Biochemist: What is the target, and where does the binder sit?

Structural biologist: It is a DsrE family protein from Micrococcales. The binder, a nanobody, sits across two helical stretches and their neighbouring loops, a surface rich in acidic side chains. Every structure and binding effect here comes from computation rather than measurement.

Biochemist: The target sequence is: MSEQNKIAVVIYEPASGDISRVYRGLKTAAEFVEAGDDVAIVFDGSGVEALAALTDTSNPLHALLTSLKDDVRGACAYCATGHKVKDQLVAGGWPLLDQAAGEASIRDLVNEGRQVLNY

The starting nanobody is: EVQLVESGGGVVQPGRSLRLSCAASGFDFSVRIMHWVRQAPGKGLEWIGNISYSGRTNYNPSLKSLVTISRDDSTNTLYLQMNSLRAEDTAIYYCAKKKPGGTADIGNPEGFYWGKGTLVTVSS

Backbone model:
């Protein structure tokens, strides 16, 4: 088995905030994916809004998101409800994560042996 | 529905070359990473390598000199070129695609869609 990095890219930045931070998170994920590494992307907290915004085909980051679709693990379920994007994310086919009492489990990512990169 | 169908296997003499194909359907092949994996008799899965939608390849270091992965997005076809084949290259060869949200580690095969494989036997 080759040496393979295992990483998680967790995006907290909302689309209404610094879109460059969302871009950097997705581009970093893409760099690891292109190198053959094991990547999991999670949208947590306000980042669920970024995923919802990027699902719009007119968003300039939509193509980048689409290329990483298989590497997106999902979005925090509790956060998607609280940020009022749940229906939009479900309609877009994005998994909602609830392993931590209704929320995405960052601990699961660490238990998988992943380095966690926050954006 | 994702479908992967390998072909091109058979019996070959040591030292010869062989090219395997994998016909893909049910997803947008042109924007997805594809993998080759093999399983020798009585052995576990051995990752051969992958190819990204940009054409970048990553190989198992132990096989790197023996194999070349390529893709043709116009026909949704993945290729594995194998050279200077040896008896230890006898295996079932699979193409694979990672499931959405799954791990890219073949130690967890349920994280992938698999073809049914094509058998390569290297024998005099």

Each step is compared with the parent, the best design so far. What holds the first parent in place?

Structural biologist: Its CDR2 residues S52, S54, R56 and N58 hydrogen-bond to target E34. Binder R32 and K97 form salt bridges with target D70, and binder K98 pairs with target D71.

Biochemist: What do the nanobody replacements Y53R in CDR2 and A104P in CDR3 do?

Structural biologist: They are predicted to impair binding. In the parent, Y53 rests against target S67, and the A104 backbone hydrogen-bonds to target Q4 and D38. Proline might disrupt that backbone bonding, but the variant cannot be placed reliably, and either replacement could be responsible.

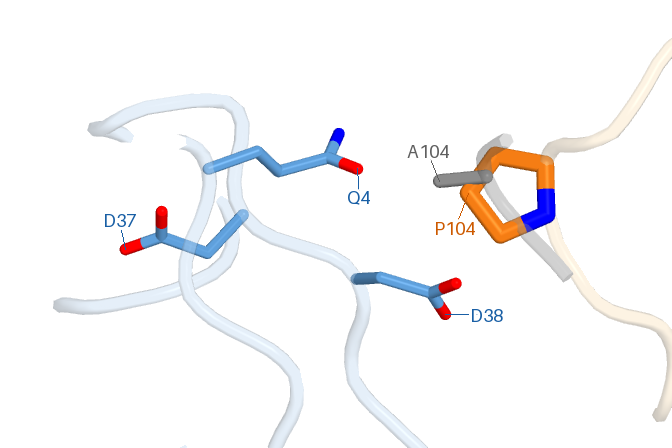
A104P near target Q4, D37 and D38, with the old side chain gray, the new one orange and target residues blue. Dashes in these pictures mark polar contacts in a single prediction; the text counts only contacts that most of the models share.

Biochemist: And P100Q, in CDR3?

Structural biologist: That brings a large predicted gain and becomes the parent. Proline lies against target D70, whereas glutamine also reaches K69 and hydrogen-bonds to the V72 backbone. Its amide probably helps by supplying a bond that proline's ring cannot. Binder Y53 also gains a hydrogen bond to target S67.

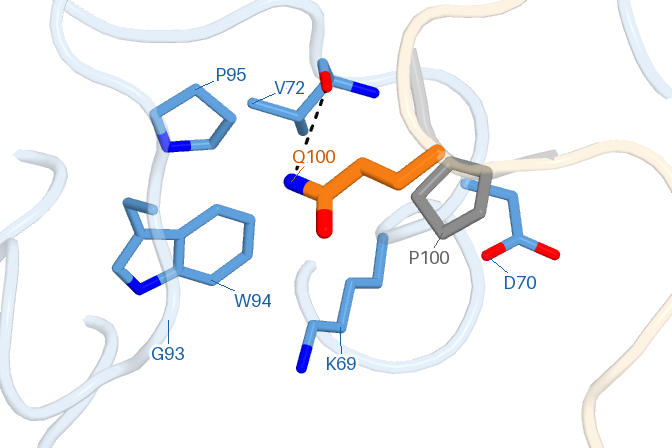
P100Q beside target K69, D70 and V72.

Biochemist: How about S54T with D105L?

Structural biologist: The predicted loss is large. The parent's S54 hydrogen-bonds to target E34, while D105 in CDR3 only grazes target Q4 and D38. With no dependable model of the new complex, the cause stays open.

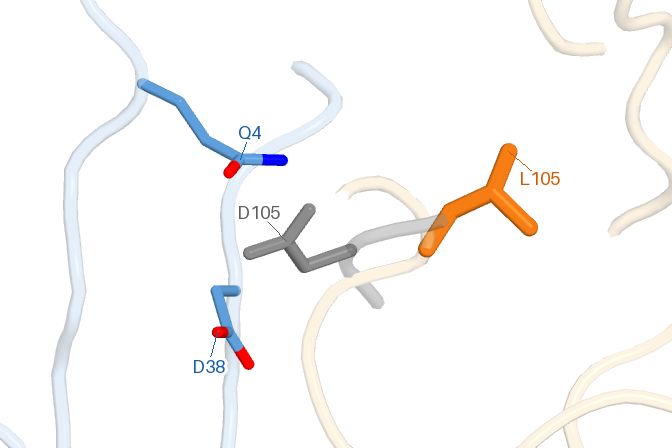
D105L with target Q4 and D38.

Biochemist: What happens with R56K and Q100P?

Structural biologist: They are predicted to impair binding severely. Lysine keeps arginine's bond to the target E34 backbone but loses contact with A35. Proline gives up target K69 and the V72 bond, reversing the earlier gain, which may be explanation enough.

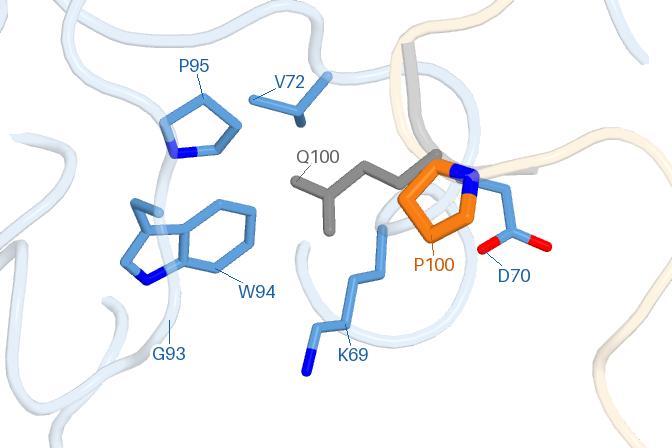
Q100P beside target K69, D70 and V72.

Biochemist: And V31S in CDR1 with T103Y in CDR3?

Structural biologist: That step is a predicted loss. Serine, like valine, only brushes target S67. Tyrosine leans on target E112, where threonine skims D38 and R114, but binder Y53 loses its hydrogen bond to target S67. The two replacements' effects cannot be separated.

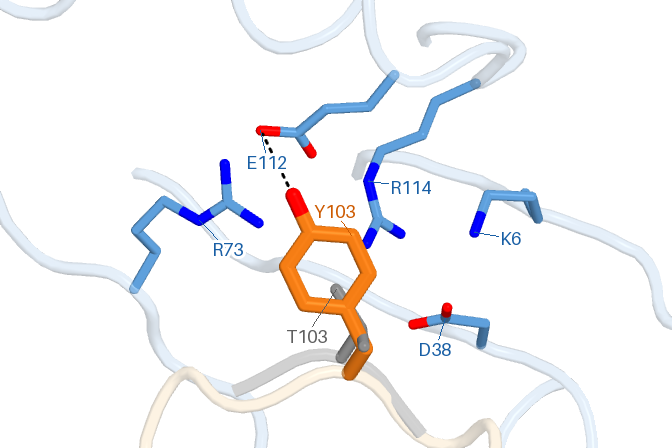
T103Y among target D38, E112 and R114.

Biochemist: What does I33R do in CDR1?

Structural biologist: It is predicted to impair binding greatly. Arginine keeps isoleucine's contact with target V33 and adds a salt bridge to D71. However, binder Y53 loses its bond to target S67, and binder R56 leaves target A35. Fitting the longer side chain may unsettle CDR2.

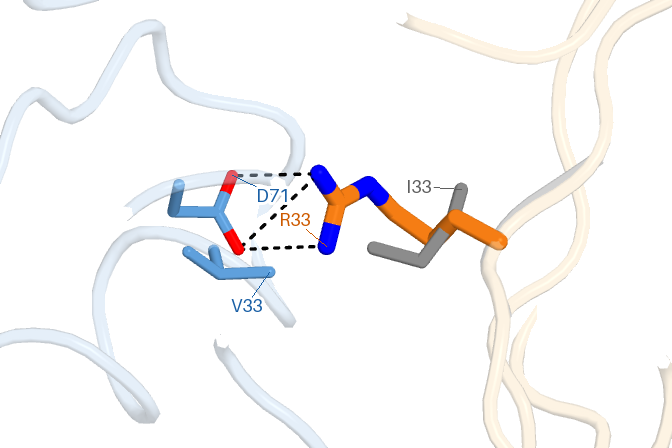
I33R with target V33 and D71.

Biochemist: What about S54T with Q100M?

Structural biologist: A predicted loss follows. Threonine preserves the hydrogen bond to target E34. Methionine retains contact with target K69 and D70 and adds P95, but lacks the V72 bond, suggesting that extra packing may not replace it.

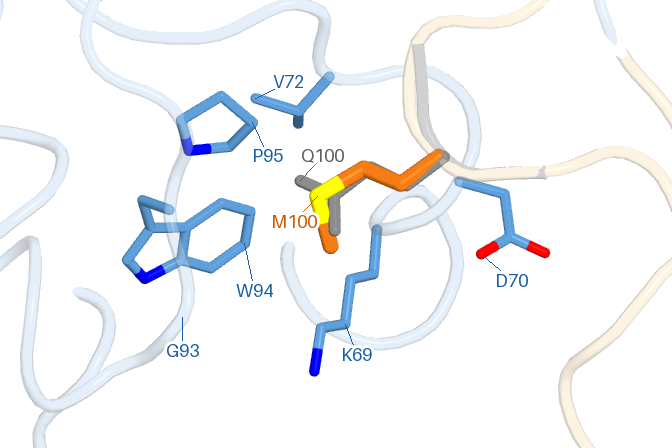
Q100M near target K69, D70, V72 and P95.

Biochemist: And T103V alone?

Structural biologist: It is predicted to impair binding. Both side chains make only glancing contact with target D38 and R114, valine with K6 as well. Threonine's hydroxyl may suit these polar surroundings, but the contacts do not explain the result.

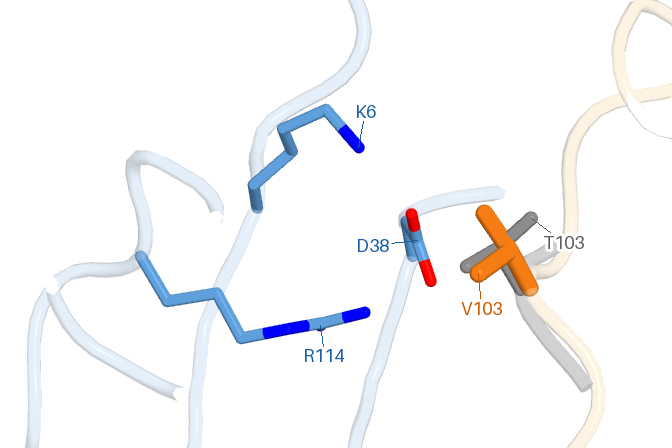
T103V near target K6, D38 and R114.

Biochemist: How do R56Y and Q100E fare?

Structural biologist: They give a large predicted loss. The parent's R56 and Q100 bond to the target backbone at E34 and V72, respectively. Glutamate might be repelled by target D70, but there is no trustworthy placement of this variant, and tyrosine could contribute.

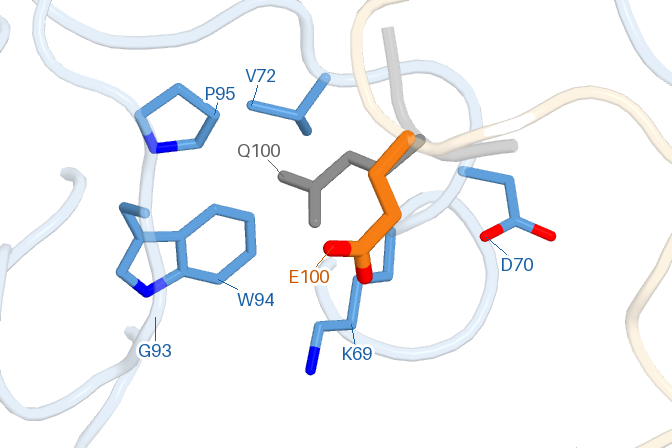
Q100E with target K69, D70 and V72.

Biochemist: What about N58S in CDR2?

Structural biologist: This is predicted to impair binding sharply. Asparagine bonds to the target E34 backbone and sits against A35. Serine may be too short to do the same, although its contacts are uncertain.

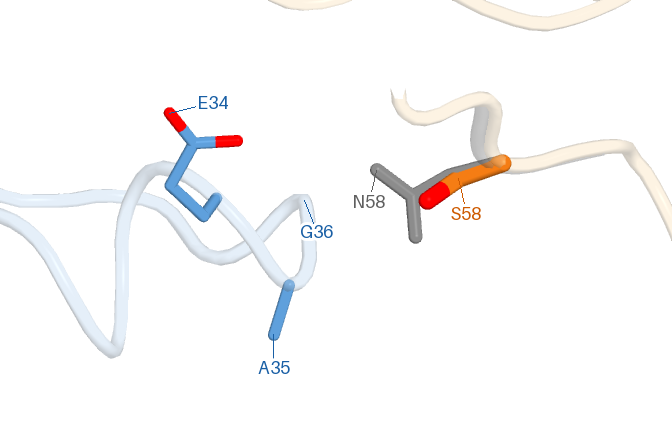
N58S, with the variant laid onto the parent's pose, near target E34, A35 and G36.

Biochemist: And V31I with A104L?

Structural biologist: The pair is predicted to improve binding and is carried forward. Isoleucine settles against target T66, where valine only grazes S67. Leucine keeps alanine's packing and backbone bond with target D38, loses the Q4 bond and reaches M1. Binder N58 gains contact with target G36, while binder K98 stops packing against target D70. Larger nonpolar side chains plausibly fill space better, though neither earns the credit alone.

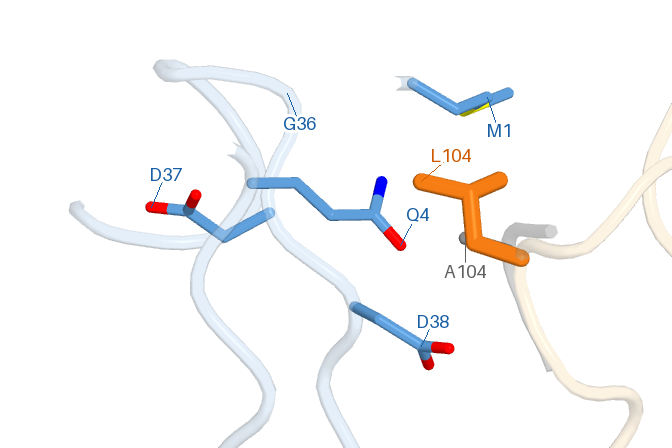
A104L among target M1, Q4 and D38.

Biochemist: What comes of H35Y in CDR1 with R56L?

Structural biologist: Predicted binding is about unchanged, so the parent stays. Histidine brushes target M1, and tyrosine finds no lasting contact. Leucine still lies against target E34 but loses the backbone bond and A35, and binder N58 loses target G36. New packing of binder K98 and L104 against target D70 and Q4, respectively, may compensate.

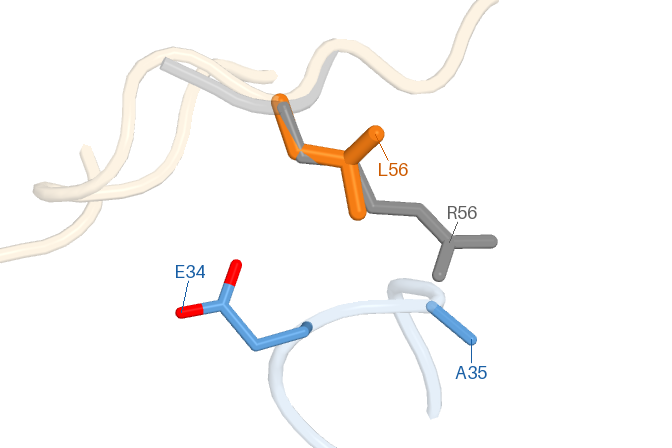
R56L beside target E34 and A35.

Biochemist: And R56K with Q100R?

Structural biologist: Here the predicted loss is large. Lysine again loses target A35. Arginine trades the bond to target V72 for one to the G93 backbone and reaches P95, but brings its positive charge close to K69. Repulsion may contribute, though neither replacement is isolated.

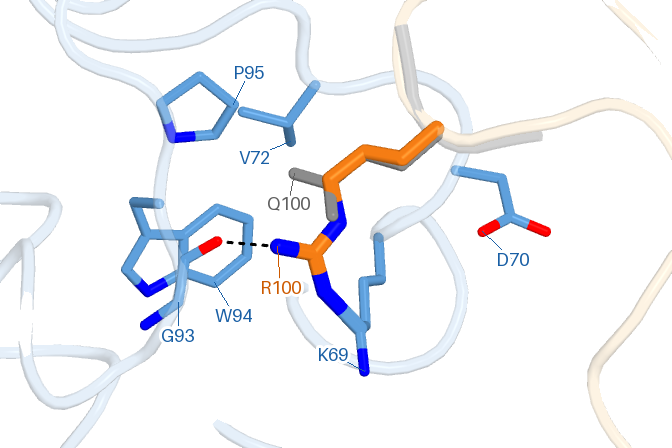
Q100R near target K69, V72, G93 and P95.

Biochemist: What about Q100M with L104S?

Structural biologist: They are predicted to impair binding heavily. Methionine adds contact with target W94 and P95 but forfeits the V72 bond, while serine holds target D38 and loses M1. Binder G101 gains a backbone bond to target V72, and binder R32 packs against target D70, apparently without making up the difference.

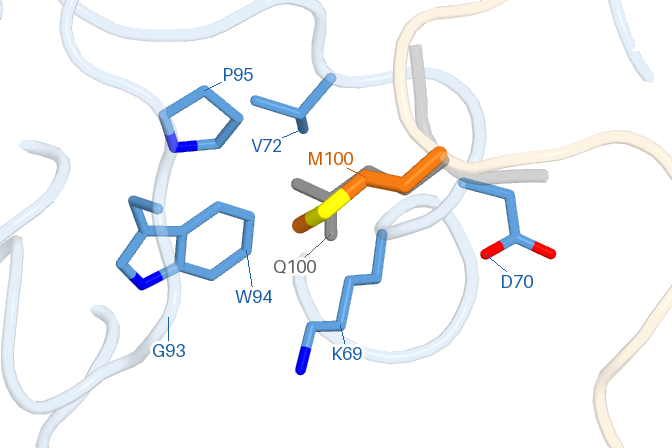
Q100M with target V72, W94 and P95.

Biochemist: How about S54K and L104K?

Structural biologist: The result is a large predicted loss. K54 touches target E34 without serine's hydrogen bond. K104 keeps target D38 and bonds to the D37 backbone but loses M1, and binder N58 loses its packing against target A35 and G36. Neither lysine forms a salt bridge, despite the nearby acids.

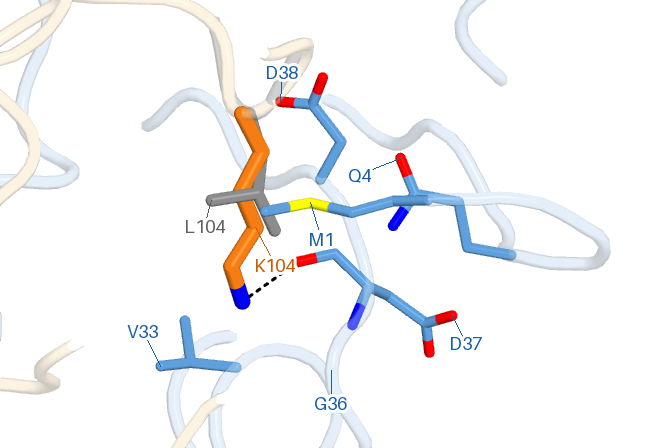
L104K near target M1, D37 and D38.

Biochemist: And S54T by itself?

Structural biologist: Predicted binding is essentially level, and the parent keeps serine. Threonine's hydroxyl also bonds to target E34, with some added packing. This points to D105L and Q100M as the likelier causes of the losses in their steps with S54T, although the parent differs.

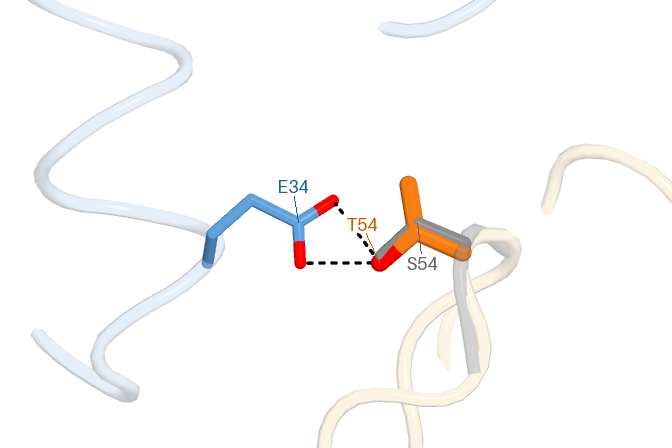
S54T beside target E34.

Biochemist: What do I33V in CDR1 and G102R in CDR3 do?

Structural biologist: They are predicted to improve binding, and both are kept. Valine makes lighter contact with target V33 than isoleucine does. Glycine skims target D70, arginine has no consistent partner, and binder K98 loses its salt bridge to target D71. These contacts do not account for the gain.

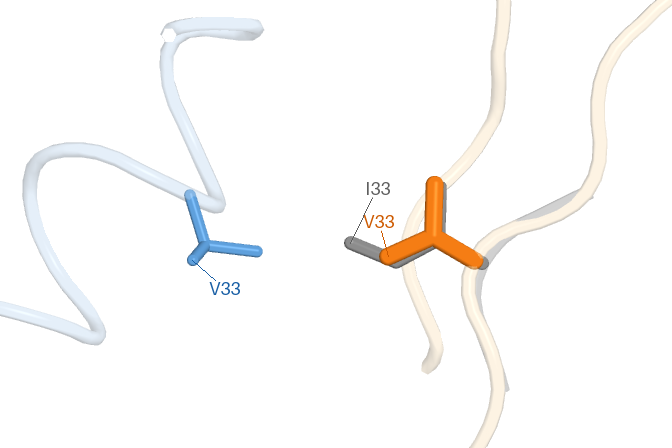
Binder I33V beside target V33.

Biochemist: Which design is best overall?

Structural biologist: The one carrying V31I, I33V, P100Q, G102R and A104L, a large predicted gain over the start.

Its sequence is: EVQLVESGGGVVQPGRSLRLSCAASGFDFSIRVMHWVRQAPGKGLEWIGNISYSGRTNYNPSLKSLVTISRDDSTNTLYLQMNSLRAEDTAIYYCAKKKQGRTLDIGNPEGFYWGKGTLVTVSS

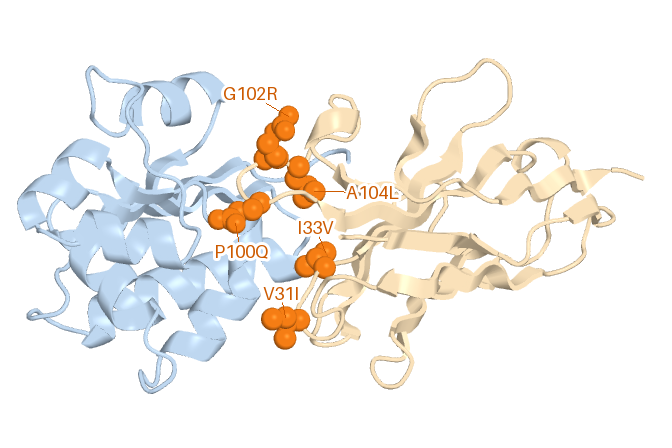
The final complex, with the target pale blue, the binder pale orange and side chains that differ from the start as orange spheres.

Biochemist: So what does this target want from a binder?

Structural biologist: The predictions favor hydrogen bonds and salt bridges focused on target E34 and D70. Around E34, that means small hydroxyl side chains at binder positions 52 and 54 and asparagine at 58. Binder R56 bonds there too, though leucine is tolerated alongside H35Y. Target D70 pairs with binder R32 and K97, and its backbone bonds to binder K98 and G101, although these positions, like 52, are never varied.

The clearest preference is glutamine at binder position 100, reaching the target V72 backbone. Nonpolar binder I31 and L104 are favored together, against target T66 and M1, and binder V33 with R102 is favored for unclear reasons.

The predictions argue against proline at binder position 100, serine at 58, valine at 103 and arginine at 33. They also discourage adding positive charge simply because the site is acidic, since even a new salt bridge can accompany a predicted loss when existing contacts give way.